# Nanobody variants against a Pseudomonadota glutaredoxin

The target is glutaredoxin from Pseudomonadota.

Target sequence: MAKVEIYTKAYCPYCTHALALLKSKSADYNEIKIDGDMAMRSAMIERSNGGYTVPQIFINDVLVGGCDQLVALERSNQLDALLDAK

Starting nanobody, numbered sequentially along the chain: EVQLVESGGGLVQPGGSLTLSCAASGFSFSFFGMAWYRQAPGKKRELVAGINVIGRTKYMDSVKGRFTISRDNAKNSVYLQMNSLRAEDTAVYYCATSRSAFDISGSKGYSLWGQGTLVTVSS

Predicted complex (target, then binder):
């Protein structure tokens, strides 16, 4: 299974949607909560080349983007293969 | 051992066609964005075409309608079909992997580059 990291915050409907999709795939994801953690928020922005919104999703250290991008992978039938990649 | 290898470059007359190939070895590129860049002597490297993880493409304006980027994930390869070639297309063409699955617009997001293949369009 791929290494999945997702940056989130509380009260985030897009985060909830992305997490639900990852759960439906039985993905072993690491949720990184940025609430009240300015250093973690800054790390997310730098790692995503300027992405300041949540969620920010990485699969095997490749930037996927946010919820819309994760959904696009699913709708194109690419998400399962990415989650199974090493 | 991890590398990208371009091939298919050569000398061609204006109006002619070439197909460039880029093969990955030592890794699978199926979840990377891929791009072709080119650099003519004395000029900066410029994006020619890109293709993201779901197959969406981007082309520089001067090649739209003449060049086609495609990928074959099973063969770990990306291709650039170049038609209606012009003298201005003369350059070394490079293949690159993006650190982003979807963003194929900027060179700073690319982590692995090939050695390049020369395309010369001359009468």
């Amino acid at each position: 299974m791929a290494k999945v990291e997702i940056y989130t915050k509380a009260y985030c409907p897009y985060c909830t949607h992305a997490l639900a999709l990852l759960k439906s795939k039985s993905a072993d994801y690491n949720e990184i909560k940025i609430d009240g953690d300015m250093a973690m928020r800054s790390a997310m922005i730098e790692r995503s080349n300027g992405g300041y919104t949540v969620p920010q999703i990485f699969i095997n250290d490749v930037l996927v983007g946010g919820c819309d991008q994760l959904v696009a992978l699913e709708r194109s039938n690419q998400l399962d293969a990415l989650l199974d990649a090493k | 051992e991890v590398q990208l290898v371009e091939s298919g470059g050569g000398l061609v007359q204006p109006g002619g066609s070439l197909t460039l190939s880029c093969a990955a070895s030592g890794f699978s590129f199926s979840f990377f964005g891929m791009a072709w860049y080119r650099q003519a002597p004395g000029k900066k490297r410029e994006l020619v075409a890109g293709i993201n993880v779901i197959g969406r493409t981007k082309y520089m304006d001067s090649v739209k309608g003449r060049f086609t980027i495609s990928r074959d994930n099973a063969k770990n390869s990306v291709y650039l079909q170049m038609n209606s070639l012009r003298a201005e297309d003369t350059a070394v063409y490079y293949c690159a992997t993006s650190r982003s699955a979807f963003d194929i617009s900027g060179s700073k997001g690319y982590s692995l580059w090939g050695q390049g293949t020369l395309v010369t369009v001359s009468s």

All structures and outcomes here are computed predictions, with no measurements behind them.

## CDR1 and CDR3 beside the target's strand

Step 1 makes F32Y+G109N, and the modelled interface improves. In CDR1, Y32 rests against target V62 just as the phenylalanine does. In CDR3, N109 forms a hydrogen bond to target loop residue N49, where glycine has no lasting contact. That bond is a plausible source of the gain, but neither swap is tested alone. Both pass into the working design.

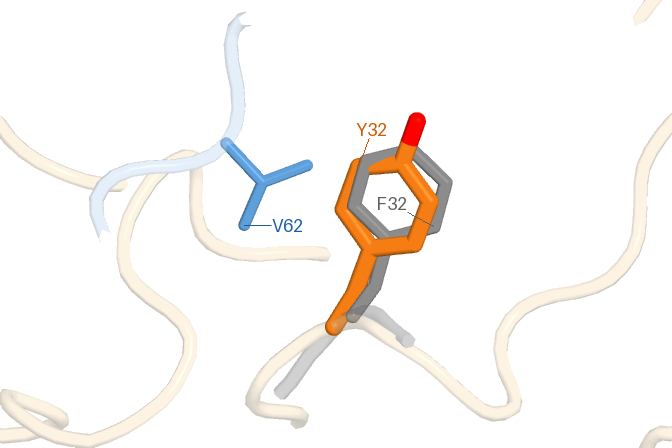
F32Y beside target V62, with the old side chain gray, the new one orange and the target blue. In every panel, a dashed line is a polar contact in that particular model; some don't hold up in repeat predictions, and the text doesn't count them.

Step 2, S100N, underperforms the working design in silico. Both serine and asparagine lie against target L63 at this CDR3 position, so the contacts do not explain the drop. The larger polar amide may sit less comfortably beside a leucine. S100 stays.

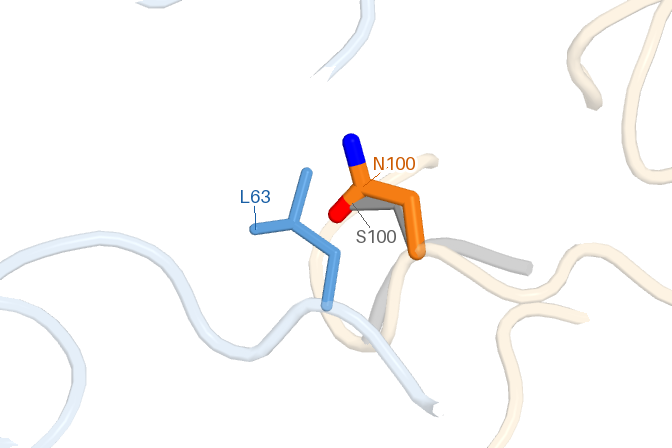
S100N next to target L63.

## The helical surface and the strand edge

With F102H in step 3, the modelled interface deteriorates sharply. F102 of CDR3 nestles among target V64 on the strand and Q69, A72 and L73 on a helix, whereas the histidine variant has no reliable placement. A smaller, more polar ring probably suits this largely nonpolar patch poorly, and the swap is dropped.

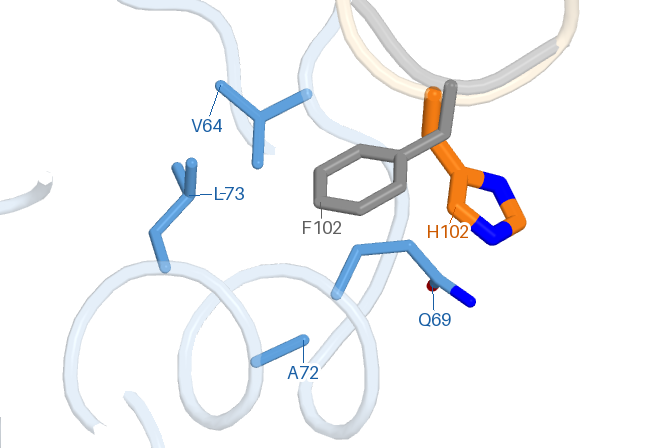
F102H laid onto the working design's pose, with target V64, Q69, A72 and L73.

Step 4 combines I54L+S100G and is far inferior by the score. Beforehand, I54 of CDR2 only grazes target A72, S76 and Q78, while S100 meets target L63. Afterwards, the prediction cannot settle on a binding mode. Leucine moves a side-chain branch, and glycine removes a side chain and loosens the backbone. Either could be responsible, and neither is kept.

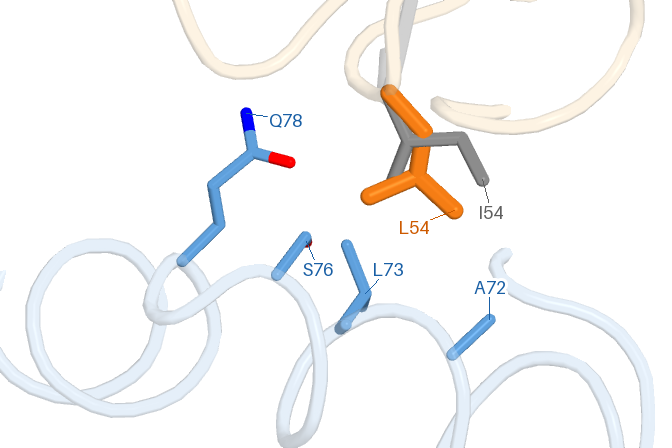
I54L overlaid on the working design's pose, near target A72, L73, S76 and Q78.

In step 5, F31G underperforms by a wide margin in silico. The CDR1 phenylalanine covers target A81, L82 and A85, and without it the nanobody's position becomes uncertain. Glycine has nothing to lay over these hydrophobic residues, which likely accounts for the loss. F31 remains.

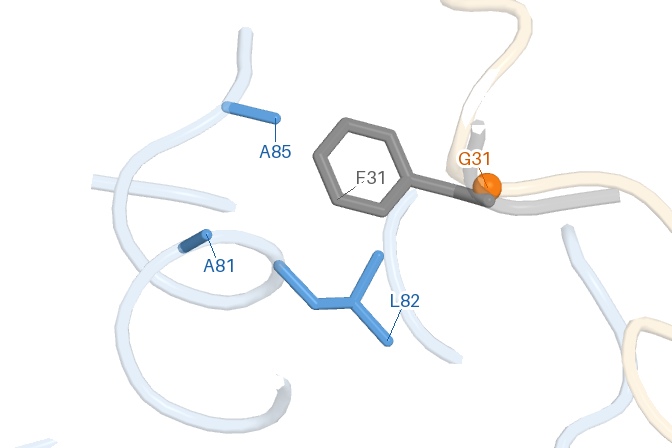
F31G superimposed on the working design's pose, with target A81, L82 and A85.

Step 6 introduces A101G, and the modelled interface deteriorates severely. A101 of CDR3 makes a main-chain hydrogen bond with the backbone of target L63, while the variant yields no trustworthy complex. Glycine could form the same bond in principle, so the cost may come from a more flexible loop that no longer lines up with the strand. Alanine is retained.

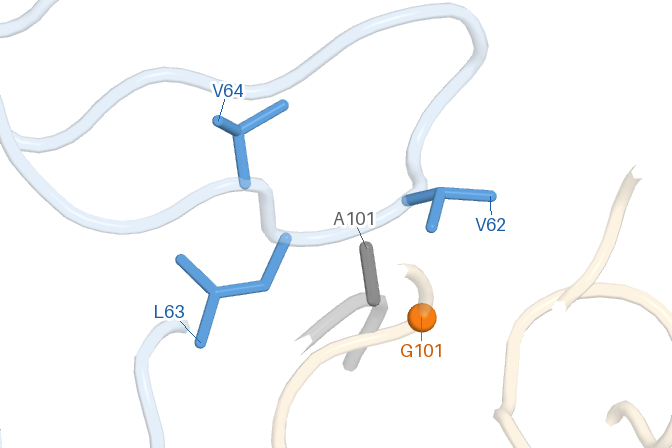
A101G alongside target V62, L63 and V64.

R99E+N109F, in step 7, is greatly inferior by the score. In the working design, R99 bonds backbone to backbone with target L63, and N109 hydrogen-bonds to target N49. The variant cannot be placed with confidence. One swap reverses a charge and the other replaces an amide with a bulky nonpolar ring, but their effects cannot be separated. Both are set aside.

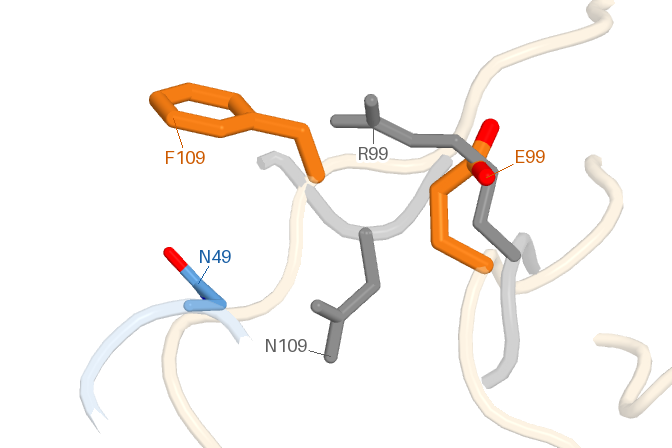
R99E+N109F laid onto the working design's pose, with target N49.

## Around the binder's F31 and F102

Step 8 pairs F31G+N109M and underperforms heavily in silico. The swaps remove the ring that covers target A81, L82 and A85 and the amide that bonds to target N49, and no dependable arrangement emerges. F31G alone already causes a large loss, so this says little about methionine at 109. The working design is unchanged.

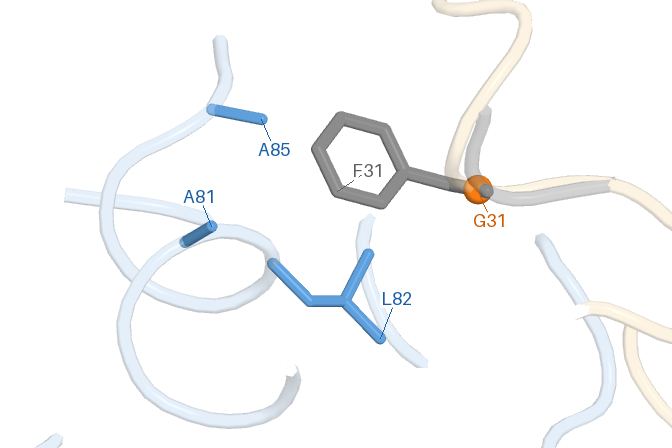
F31G from the paired variant, overlaid on the working design's pose beside target A81, L82 and A85.

The swap in step 9 is F102L, and the modelled interface deteriorates steeply. The ring's contacts with target V64, Q69, A72 and L73 give way to an unresolved binding mode. Leucine is hydrophobic and histidine is aromatic, yet neither substitutes, which suggests that the site favors a ring that is large, flat and nonpolar all at once. F102 stays.

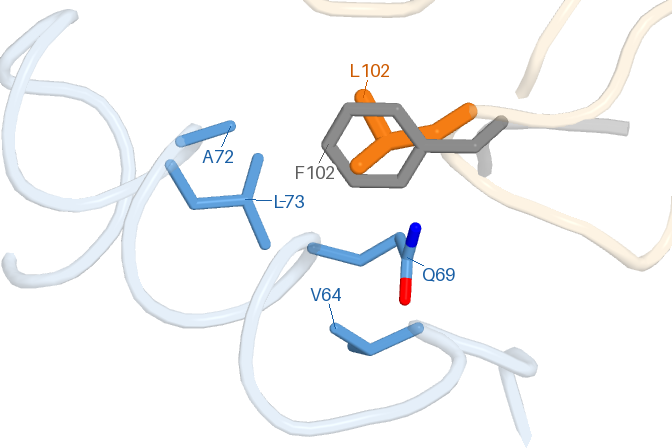
F102L among target V64, Q69, A72 and L73.

Step 10 tries F31T, which is much inferior by the score. Where phenylalanine lies over target A81, L82 and A85, threonine leaves the complex poorly defined. Its short side chain and hydroxyl group are probably a poor match for that nonpolar surface, and it is not adopted.

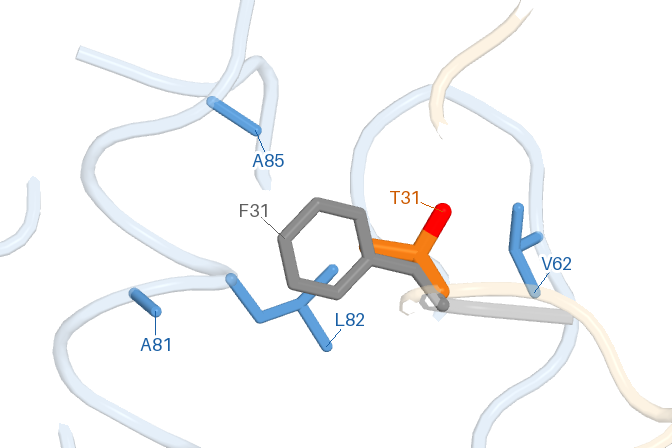
F31T superimposed on the working design's pose, with target V62, A81, L82 and A85.

In step 11, F31W underperforms in silico. Tryptophan still reaches target A81 and L82 but loses A85, and the binder's V53 in CDR2 loses its contact with target L73. The larger ring seems hydrophobic enough to hold a pose, though its bulk may shift the neighboring loop. The working design keeps phenylalanine.

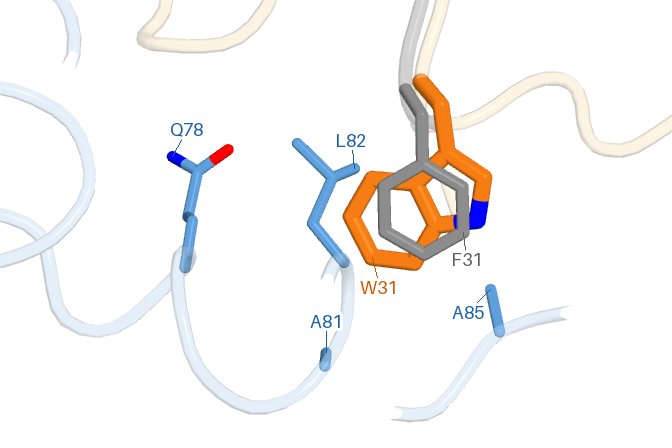
F31W near target Q78, A81, L82 and A85.

## The target's N49 loop and the helix facing CDR2

Step 12 makes G106N, and the modelled interface improves greatly. Glycine at this CDR3 position has no persistent partner, whereas asparagine hydrogen-bonds to the backbone of target N49. The gain belongs to this single swap. It probably comes from a firmer hold on the loop that N109 already engages, perhaps helped by a less flexible CDR3. N106 joins the working design.

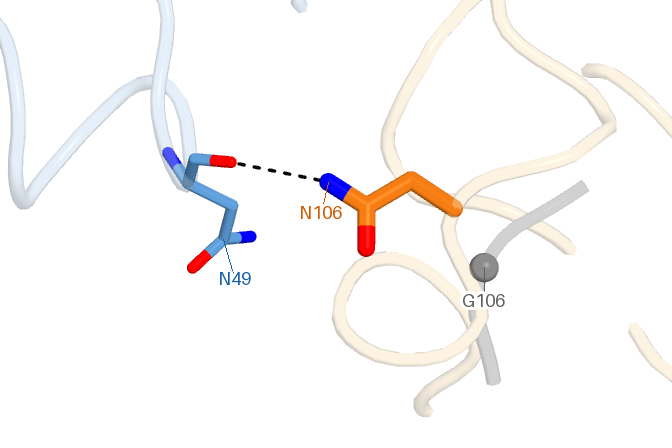
G106N beside target N49.

I54L+F102H, in step 13, is far inferior by the score to the updated working design. Before the swaps, I54 leans on target S76 and F102 sits among target V64, Q69, A72 and L73. After them, no convincing placement is found. F102H is very costly alone in step 3 and could explain this result, leaving the effect of I54L unknown. Neither is carried forward.

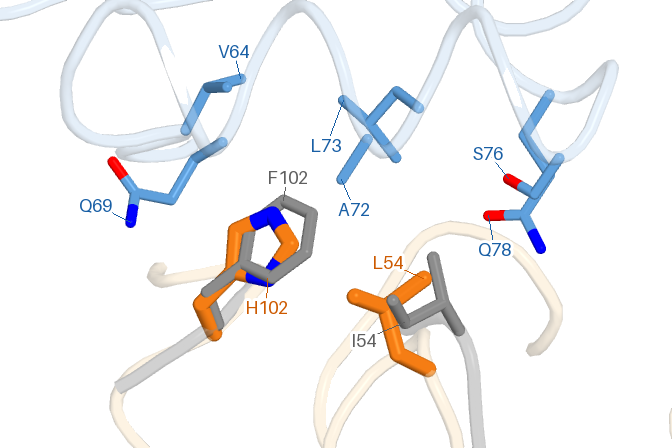
I54L+F102H with target V64, Q69, A72, L73, S76 and Q78.

Step 14 tests I54H, which underperforms badly in silico. Isoleucine touches target S76, while the histidine variant has no well-defined position on the target. That modest contact hardly explains so large a loss. A polar ring may fit poorly against the helix, or it may disturb the shape of CDR2. I54 is retained.

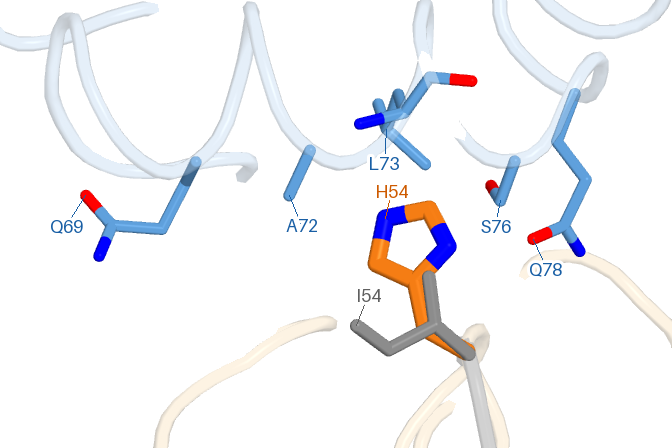
I54H laid onto the working design's pose, with target Q69, A72, L73, S76 and Q78.

## Within CDR1

G33T, in step 15, is superior by the score. Neither glycine nor threonine keeps up any contact with the target, so the contacts offer no explanation. A branched residue in place of glycine might steady CDR1 next to F31 and Y32. T33 enters the working design.

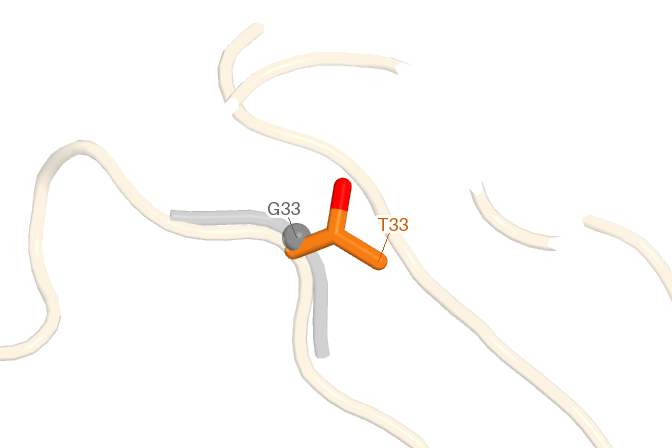
G33T in the binder, with no target residue close enough to be drawn.

With F31V in step 16, the modelled interface deteriorates. Phenylalanine here touches target A81 and L82, while valine reaches only L82. Valine does preserve a pose, unlike the similarly shaped threonine. This hints that nonpolar character matters, although the two are tested in different working designs. F31 stays.

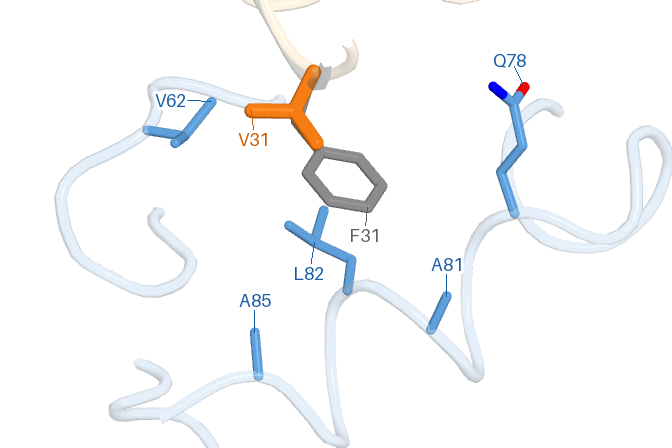
F31V near target V62, Q78, A81, L82 and A85.

## The whole interface

The best design of the series carries F32Y+G33T+G106N+G109N. It far outperforms the starting nanobody in silico, and its interface is predicted with confidence.

Its sequence: EVQLVESGGGLVQPGGSLTLSCAASGFSFSFYTMAWYRQAPGKKRELVAGINVIGRTKYMDSVKGRFTISRDNAKNSVYLQMNSLRAEDTAVYYCATSRSAFDISNSKNYSLWGQGTLVTVSS

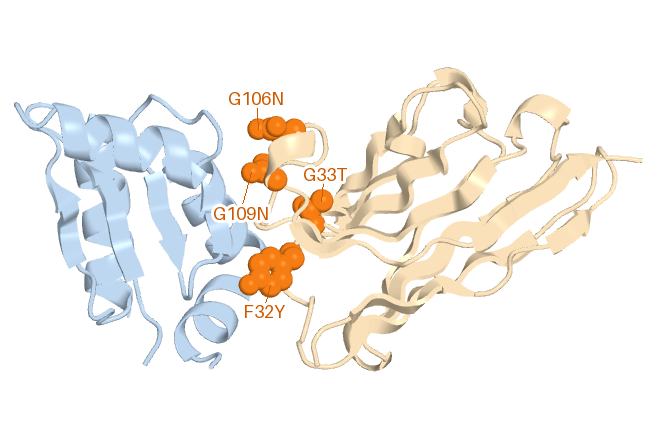
The whole final complex, with the target pale blue, the binder pale orange and the side chains that differ from the start as orange spheres.

The predictions favor a binder that pairs with the target's strand and covers the nonpolar patches beside it. The backbones of R99 and A101 hydrogen-bond to that of target L63, with a small serine between them and alanine preferred over glycine at 101. Y32 lies against target V62. Phenylalanine is the best residue tried both at 102, facing target V64, Q69, A72 and L73, and at 31, facing target A81 and L82. In CDR2, V53 contacts target L73 and makes a backbone hydrogen bond with target Q78, and isoleucine is preferred over histidine at 54.

Around target N49, the models favor polar partners. N106 bonds to its backbone, with further hydrogen bonds from K108 and N109, although the benefit of N109 is seen only together with Y32. Threonine at 33 helps without steadily touching the target.

The same predictions argue against shrinking, enlarging or adding polarity to F31, against histidine or leucine at 102, and against asparagine at 100. I54L, S100G, R99E, N109F and N109M appear only in pairs that underperform, so their individual effects remain open.